The surface this nanobody covers consists mainly of a long N-terminal loop with exposed backbone, a second short loop, and a helical face that mixes hydrophobic and charged side chains. It belongs to a PapB/FocB family fimbrial expression transcriptional regulator from Shewanella.

Target sequence: MKTLVQGCESAQQIEILLKLTGISSDNIKNALRAYLVEGFPASRCYARYEVTQQHFSRALINLNHKAELLIQLVKLKEQHSEQMDAKVKAAFDAYMSHPFFKEGKEKS

Starting nanobody: QVQLVESGGGLVQAGGSLRLSCAASGFTSRILKMAWYRQAPGKEREWVAAINGFDGEPKYADSVKGRFTISRDNAKNTVYLQMNSLKPEDTAVYYCYVFSYEDYWGQGTQVTVSA

Nothing here is measured: the structures and all effects on binding are computed. Numbering runs sequentially along each chain, without an antibody scheme, and residues are the binder's unless assigned to the target. Each variant is built on and compared with the reference, the best design so far.

## Variant 1

What happens with leucine in place of Pro58 in CDR2 and glutamate in place of Asp103 in CDR3?

Prediction: The pair is computed to be unfavorable. Pro58 has no lasting contact, while Asp103 hydrogen-bonds to the backbone of target Lys2. The variant cannot be placed reliably on the target, so the cause is unclear.

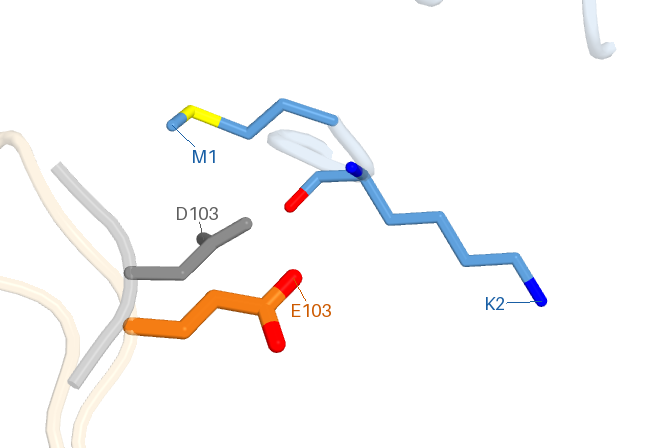
Glutamate in place of Asp103 near target Met1 and Lys2, with the old side chain gray, the new one orange and target residues blue. In every panel, a dashed line is a polar contact in that particular model; some don't hold up in repeat predictions, and the text doesn't count them.

## Variant 2

How does the binder fare with phenylalanine in place of Lys59 in CDR2 and valine in place of Tyr101 in CDR3?

Prediction: Predicted affinity is lower, and the binding mode is uncertain. Lys59 hydrogen-bonds to the backbone of target Val37. Tyr101 lies against target Ile71, Val74 and Lys75 and hydrogen-bonds to target Glu78. Neither new side chain can form such bonds, and valine probably covers less of the helix.

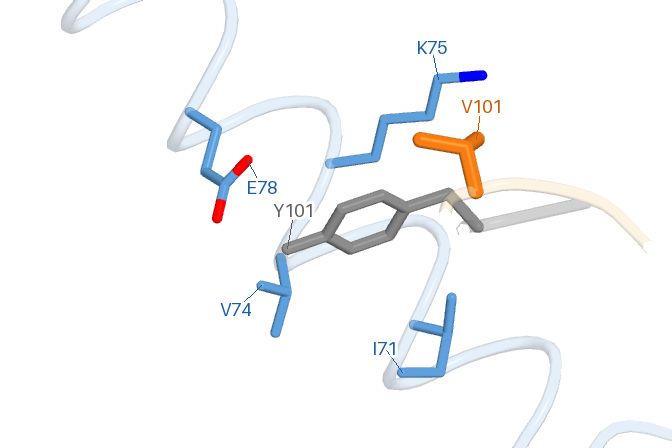
Valine in place of Tyr101, overlaid on the reference pose, with target Ile71, Val74, Lys75 and Glu78.

## Variant 3

What about serine in place of Lys59, with glutamate in place of Asp103?

Prediction: This variant comes out ahead and becomes the reference. Ser59 trades lysine's hydrogen bond to target Val37 for one to the backbone of target Gly7. The longer Glu103 keeps the bond to target Lys2 and reaches target Met1. Glu102 also gains contact with that methionine, as do Tyr37 and Tyr97 with target Lys2. Together, the mutations seem to seat the loop more closely.

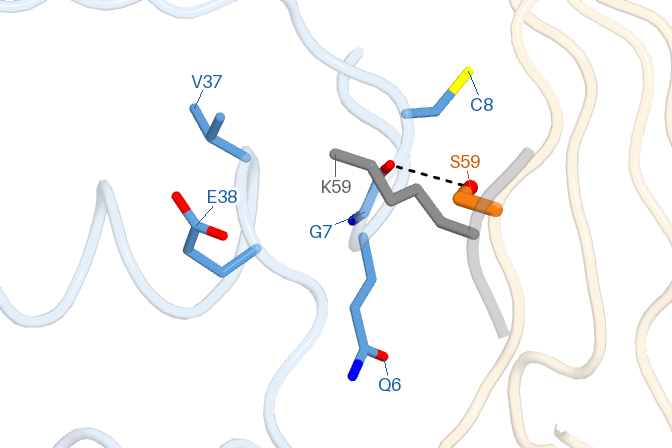
Serine in place of Lys59, with target Gln6, Gly7, Cys8 and Val37.

## Variant 4

What follows from arginine in place of Tyr101 and methionine in place of Glu103?

Prediction: The pair is predicted to destabilize the complex greatly. No dependable structure emerges, but arginine would bring a like charge beside target Lys75, and methionine cannot reproduce glutamate's hydrogen bond to target Lys2.

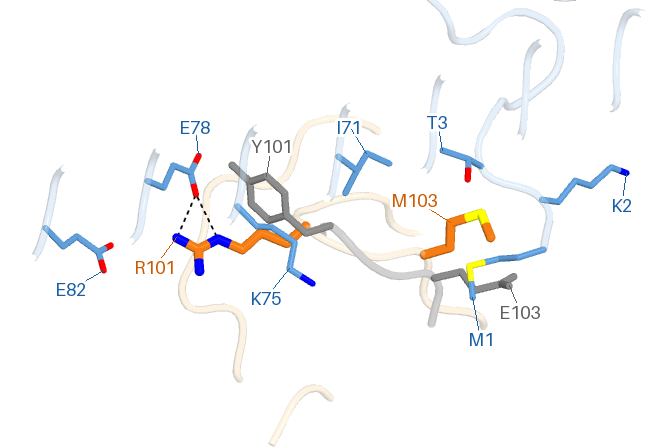
Arginine in place of Tyr101 and methionine in place of Glu103, with target Met1, Lys2, Ile71, Lys75 and Glu78.

## Variant 5

What is the effect of valine in place of Ile51 and phenylalanine in place of Ser59, both in CDR2?

Prediction: Predicted affinity is much lower, with no clear placement. Ile51 only grazes target Cys8. Phenylalanine removes the hydroxyl that bonds to target Gly7, and its ring may crowd the loop.

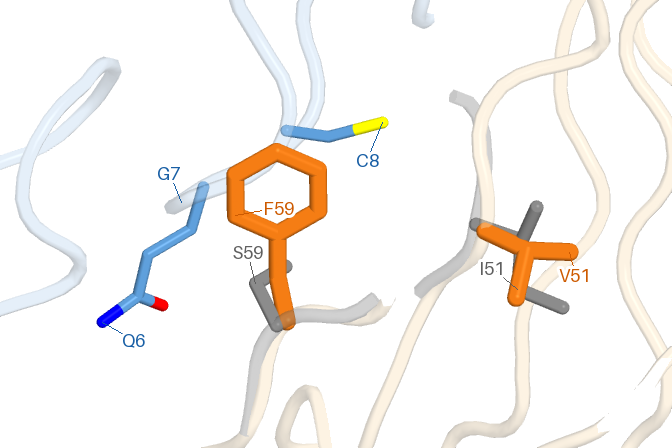
Phenylalanine in place of Ser59 and valine in place of Ile51, overlaid on the reference pose, with target Gln6, Gly7 and Cys8.

## Variant 6

Does valine in place of Ile51 help or hurt alongside serine in place of Tyr97 in CDR3?

Prediction: The variant comes out far behind. Tyr97 rests against target Lys2 and Val5 and hydrogen-bonds to that lysine's backbone. Serine is probably too short for either role, though the new complex is too uncertain to confirm this.

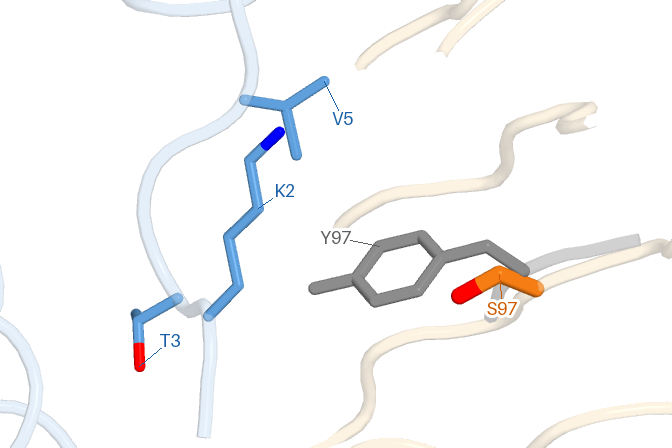
Serine in place of Tyr97, with target Lys2, Thr3 and Val5.

## Variant 7

What results from phenylalanine in place of Ser59 plus, in CDR3, methionine in place of Phe99 and tryptophan in place of Glu102?

Prediction: The set is computed to be strongly unfavorable and yields no trustworthy pose. Phe99 bridges loop and helix through target Met1, Thr3 and Ile71, a space that flexible methionine may fill poorly. The new rings also add bulk near target Gly7 and Met1, so any of the three could contribute.

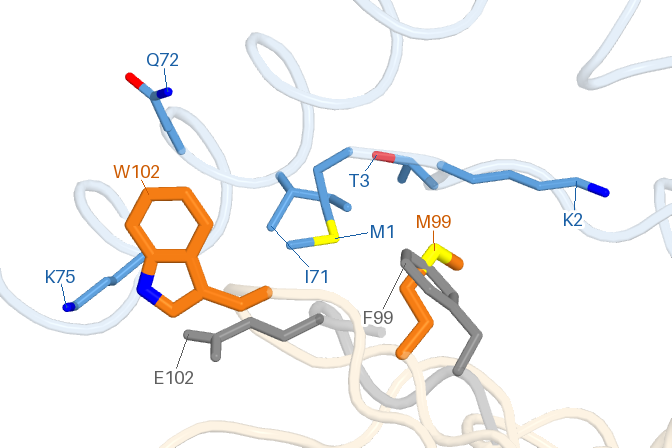
Methionine in place of Phe99 and tryptophan in place of Glu102, with target Met1, Thr3, Ile71 and Lys75.

## Variant 8

How does the complex respond to phenylalanine in place of Lys33 in CDR1 and methionine in place of Ser59?

Prediction: Predicted affinity is far lower, and the geometry is unresolved. Lys33 forms a salt bridge with target Glu9, hydrogen-bonds to the backbone of target Thr3, and lies along target Val5 and Cys8. Nonpolar replacements can supply neither these polar links nor serine's bond to target Gly7, which plausibly explains the loss.

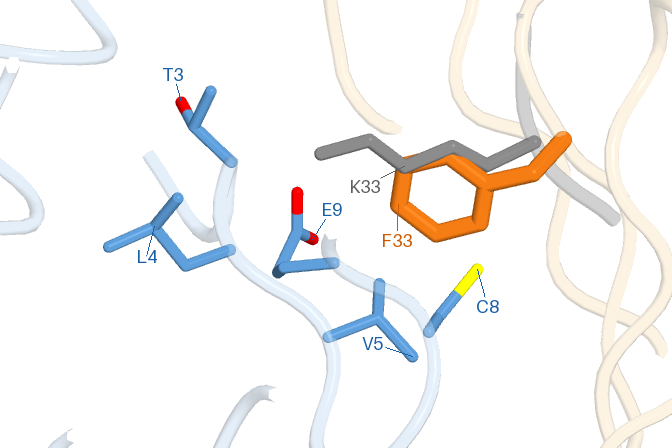
Phenylalanine in place of Lys33, overlaid on the reference pose, with target Thr3, Val5, Cys8 and Glu9.

## Variant 9

What happens with asparagine in place of Ser29 in CDR1 and serine in place of Glu102?

Prediction: The pair is predicted to stabilize the complex, and both mutations are kept. Asn29 newly brushes target Lys75, Ser102 touches target Met1 more lightly than glutamate does, and Glu103 settles against target Lys2. These small shifts do not clearly explain the gain.

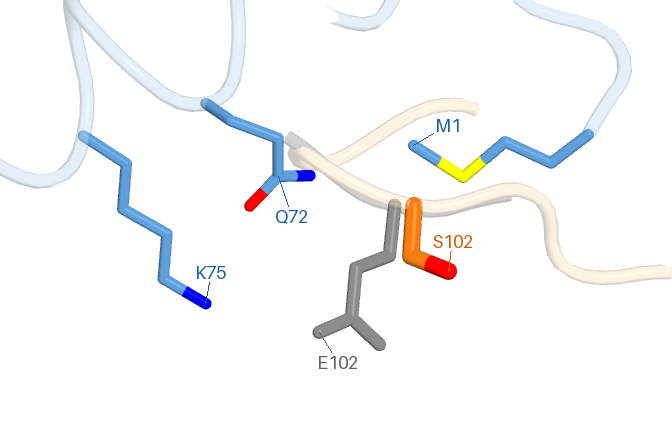
Serine in place of Glu102, with target Met1, Gln72 and Lys75.

## Variant 10

What about valine in place of Gly53 in CDR2 and phenylalanine in place of Tyr101?

Prediction: Predicted affinity is about unchanged, so the reference stands. Position 53 has no regular contact either way. Phe101 stays against target Ile71 and Lys75 and loses the hydroxyl bond to target Glu78. A hydrogen bond from its backbone to target Gln72, and new contact between Asn52 and target Cys8, may compensate.

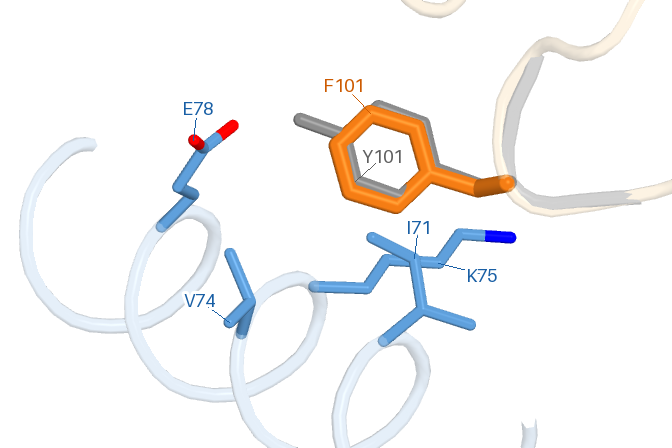
Phenylalanine in place of Tyr101, with target Ile71, Val74, Lys75 and Glu78.

## Variant 11

What if phenylalanine in place of Tyr101 accompanies glutamate in place of Phe54 in CDR2?

Prediction: This pairing is computed to be favorable and becomes the reference. Phe54 has no settled partner, whereas Glu54 hydrogen-bonds to target Gln13. Phe101 behaves as before, and framework Trp105 loses contact with target Lys2. Comparison with variant 10 points toward the polar Glu54, although that mutation is not tested alone.

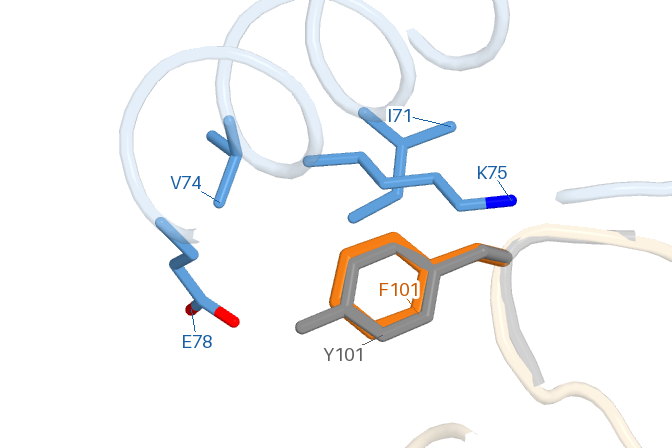
Phenylalanine in place of Tyr101, beside target Ile71, Val74, Lys75 and Glu78.

## Variant 12

What follows from leucine in place of Phe101 and valine in place of Glu103?

Prediction: The variant comes out far behind, without a credible bound arrangement. Leucine is hydrophobic but lacks the flat ring that covers target Ile71 and Lys75. Valine lacks the reach and carboxylate with which Glu103 engages target Met1 and Lys2. Either loss could matter.

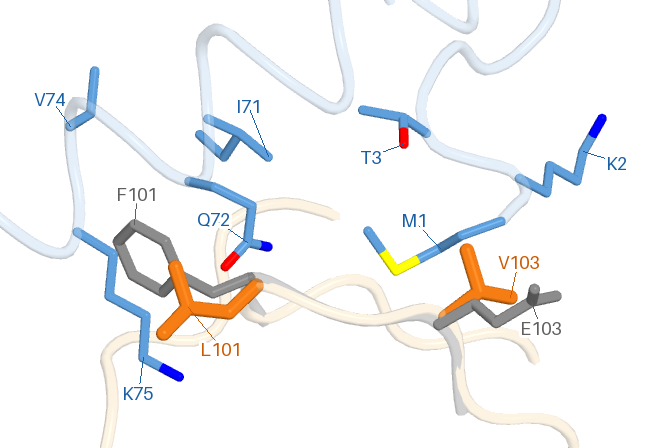
Leucine in place of Phe101 and valine in place of Glu103, overlaid on the reference pose, with target Met1, Lys2, Ile71 and Lys75.

## Variant 13

How does the binder fare with tyrosine in place of Leu32 in CDR1 and tyrosine in place of Phe101?

Prediction: Predicted affinity is lower. Both positions keep contact with target Ile71 and gain hydrogen bonds to target Glu78, and Trp105 returns to target Lys2. The contacts do not explain the decline, a reminder that extra hydrogen bonds need not improve a design.

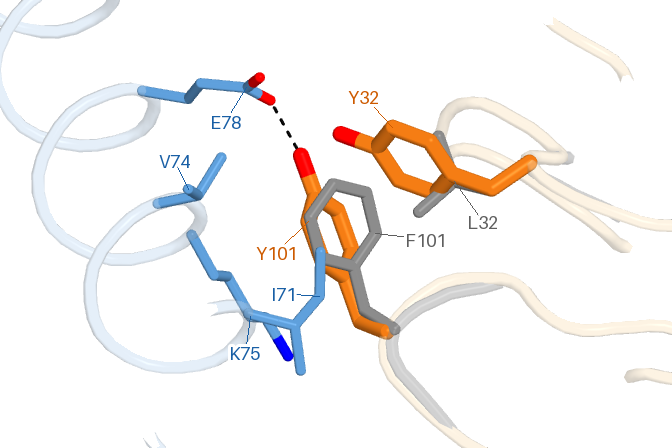
Tyrosines in place of Leu32 and Phe101, with target Ile71, Val74, Lys75 and Glu78.

## Variant 14

What is the effect of tyrosine in place of Asn52 in CDR2 and tryptophan in place of Tyr97?

Prediction: The pair is predicted to destabilize the complex severely. Tyr52 gains a hydrogen bond to target Gln13 but gives up one to the backbone of target Cys8. Trp97 still touches target Lys2 and Val5 but also loses its backbone bond. Framework Trp47 loses its bond to the backbone of target Gln6, while Leu32 and Lys33 leave target Ile71 and Val5, respectively. The larger side chains may push the surfaces out of alignment.

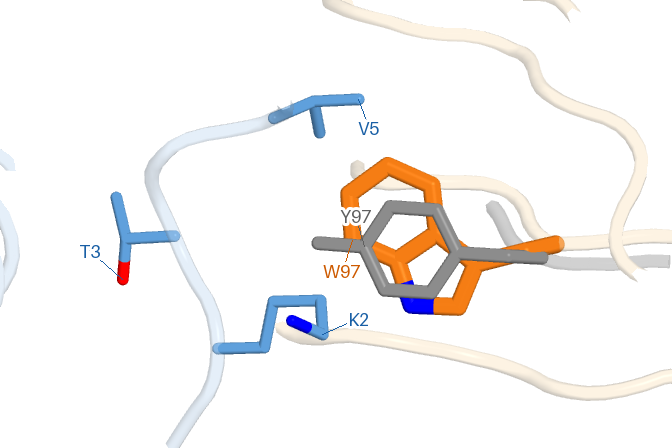
Tryptophan in place of Tyr97, with target Lys2, Thr3 and Val5.

## Variant 15

Do threonine in place of Asn29 and arginine in place of Ser59 help or hurt?

Prediction: They are computed to be unfavorable. Thr29 loses the faint touch on target Lys75. Arg59 reaches target Glu38 and, like the original lysine, bonds to the backbone of target Val37 instead of target Gly7. Asp62 gains contact with target Pro41, but Lys33 leaves target Val5. Engaging the second loop may come at the expense of the first.

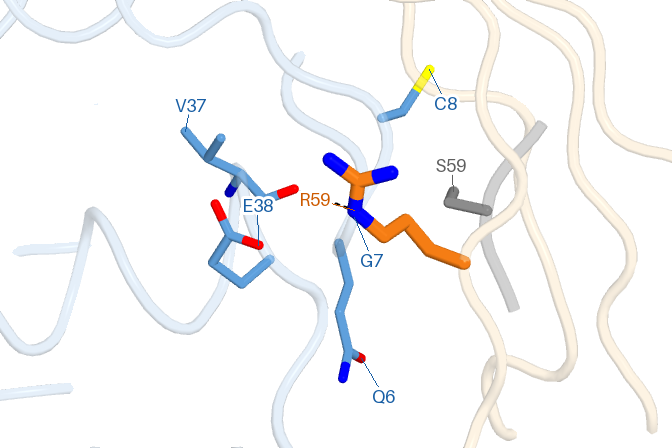
Arginine in place of Ser59, with target Gly7, Val37 and Glu38.

## Variant 16

What results from leucine in place of Met34 in CDR1, with valine in place of Gly53 and isoleucine in place of Pro58?

Prediction: Predicted affinity is higher, and all three are carried forward. None of these positions consistently touches the target before or after, although Trp105 regains contact with target Lys2. An indirect effect on the binder's loop shape is possible, but the contacts leave the reason open.

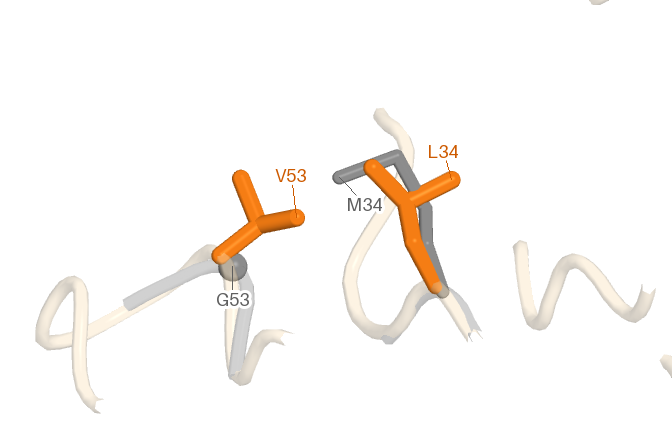
Leucine in place of Met34 and valine in place of Gly53, with no target residue near enough to draw.

## Variant 17

What happens with serine in place of Tyr97 and glutamate in place of Phe99?

Prediction: The variant comes out far behind and cannot be positioned with confidence. It removes two rings that cover the target's N-terminus, along with tyrosine's hydrogen bond to target Lys2. Glutamate would also put a charge beside the nonpolar target residues Met1 and Ile71, probably a poor match.

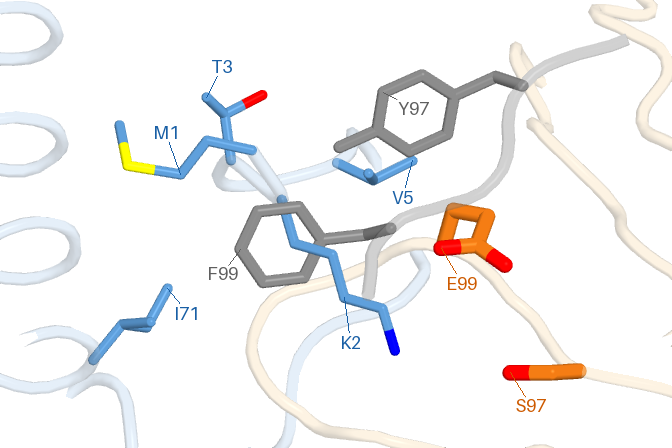
Serine in place of Tyr97 and glutamate in place of Phe99, with target Met1, Lys2, Thr3, Val5 and Ile71.

## The resulting design

Variant 16 is the best overall, far ahead of the start in the prediction and with a confidently modelled interface. It carries the new residues Asn29, Leu34, Val53, Glu54, Ile58, Ser59, Phe101, Ser102 and Glu103.

Final sequence: QVQLVESGGGLVQAGGSLRLSCAASGFTNRILKLAWYRQAPGKEREWVAAINVEDGEISYADSVKGRFTISRDNAKNTVYLQMNSLKPEDTAVYYCYVFSFSEYWGQGTQVTVSA

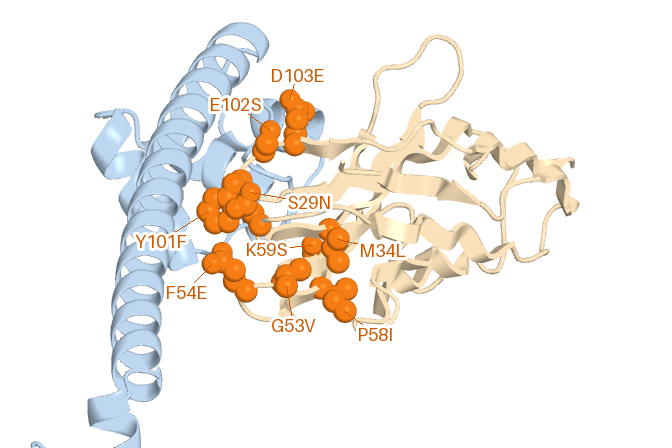
The final complex, with the target pale blue, the binder pale orange and side chains that differ from the start as orange spheres.

## What this target wants

The predictions favor polar groups that reach the backbone of the target's N-terminal loop. Tyr97 and Glu103 bond to target Lys2, Lys33 to target Thr3, Trp47 to target Gln6, Ser59 to target Gly7, and Asn52 to target Cys8. Lys33, Asp62 and Arg30 add salt bridges to target Glu9, Arg44 and Glu78, respectively, though the latter two pairs are not probed by mutation.

They also favor aromatic rings in CDR3: tyrosine at 97, phenylalanine at 99 between loop and helix, and a ring at 101, whose hydroxyl appears dispensable. The role of Glu54 is less certain, since its bond to target Gln13 is absent from the final model.

Because the mutations come in groups, advice on single positions is inferred. With that caution, the predictions favor a small polar residue at 59 over long or bulky ones. They argue against removing the CDR3 rings, enlarging positions 52 and 97 together, or putting nonpolar side chains at 33 and 103.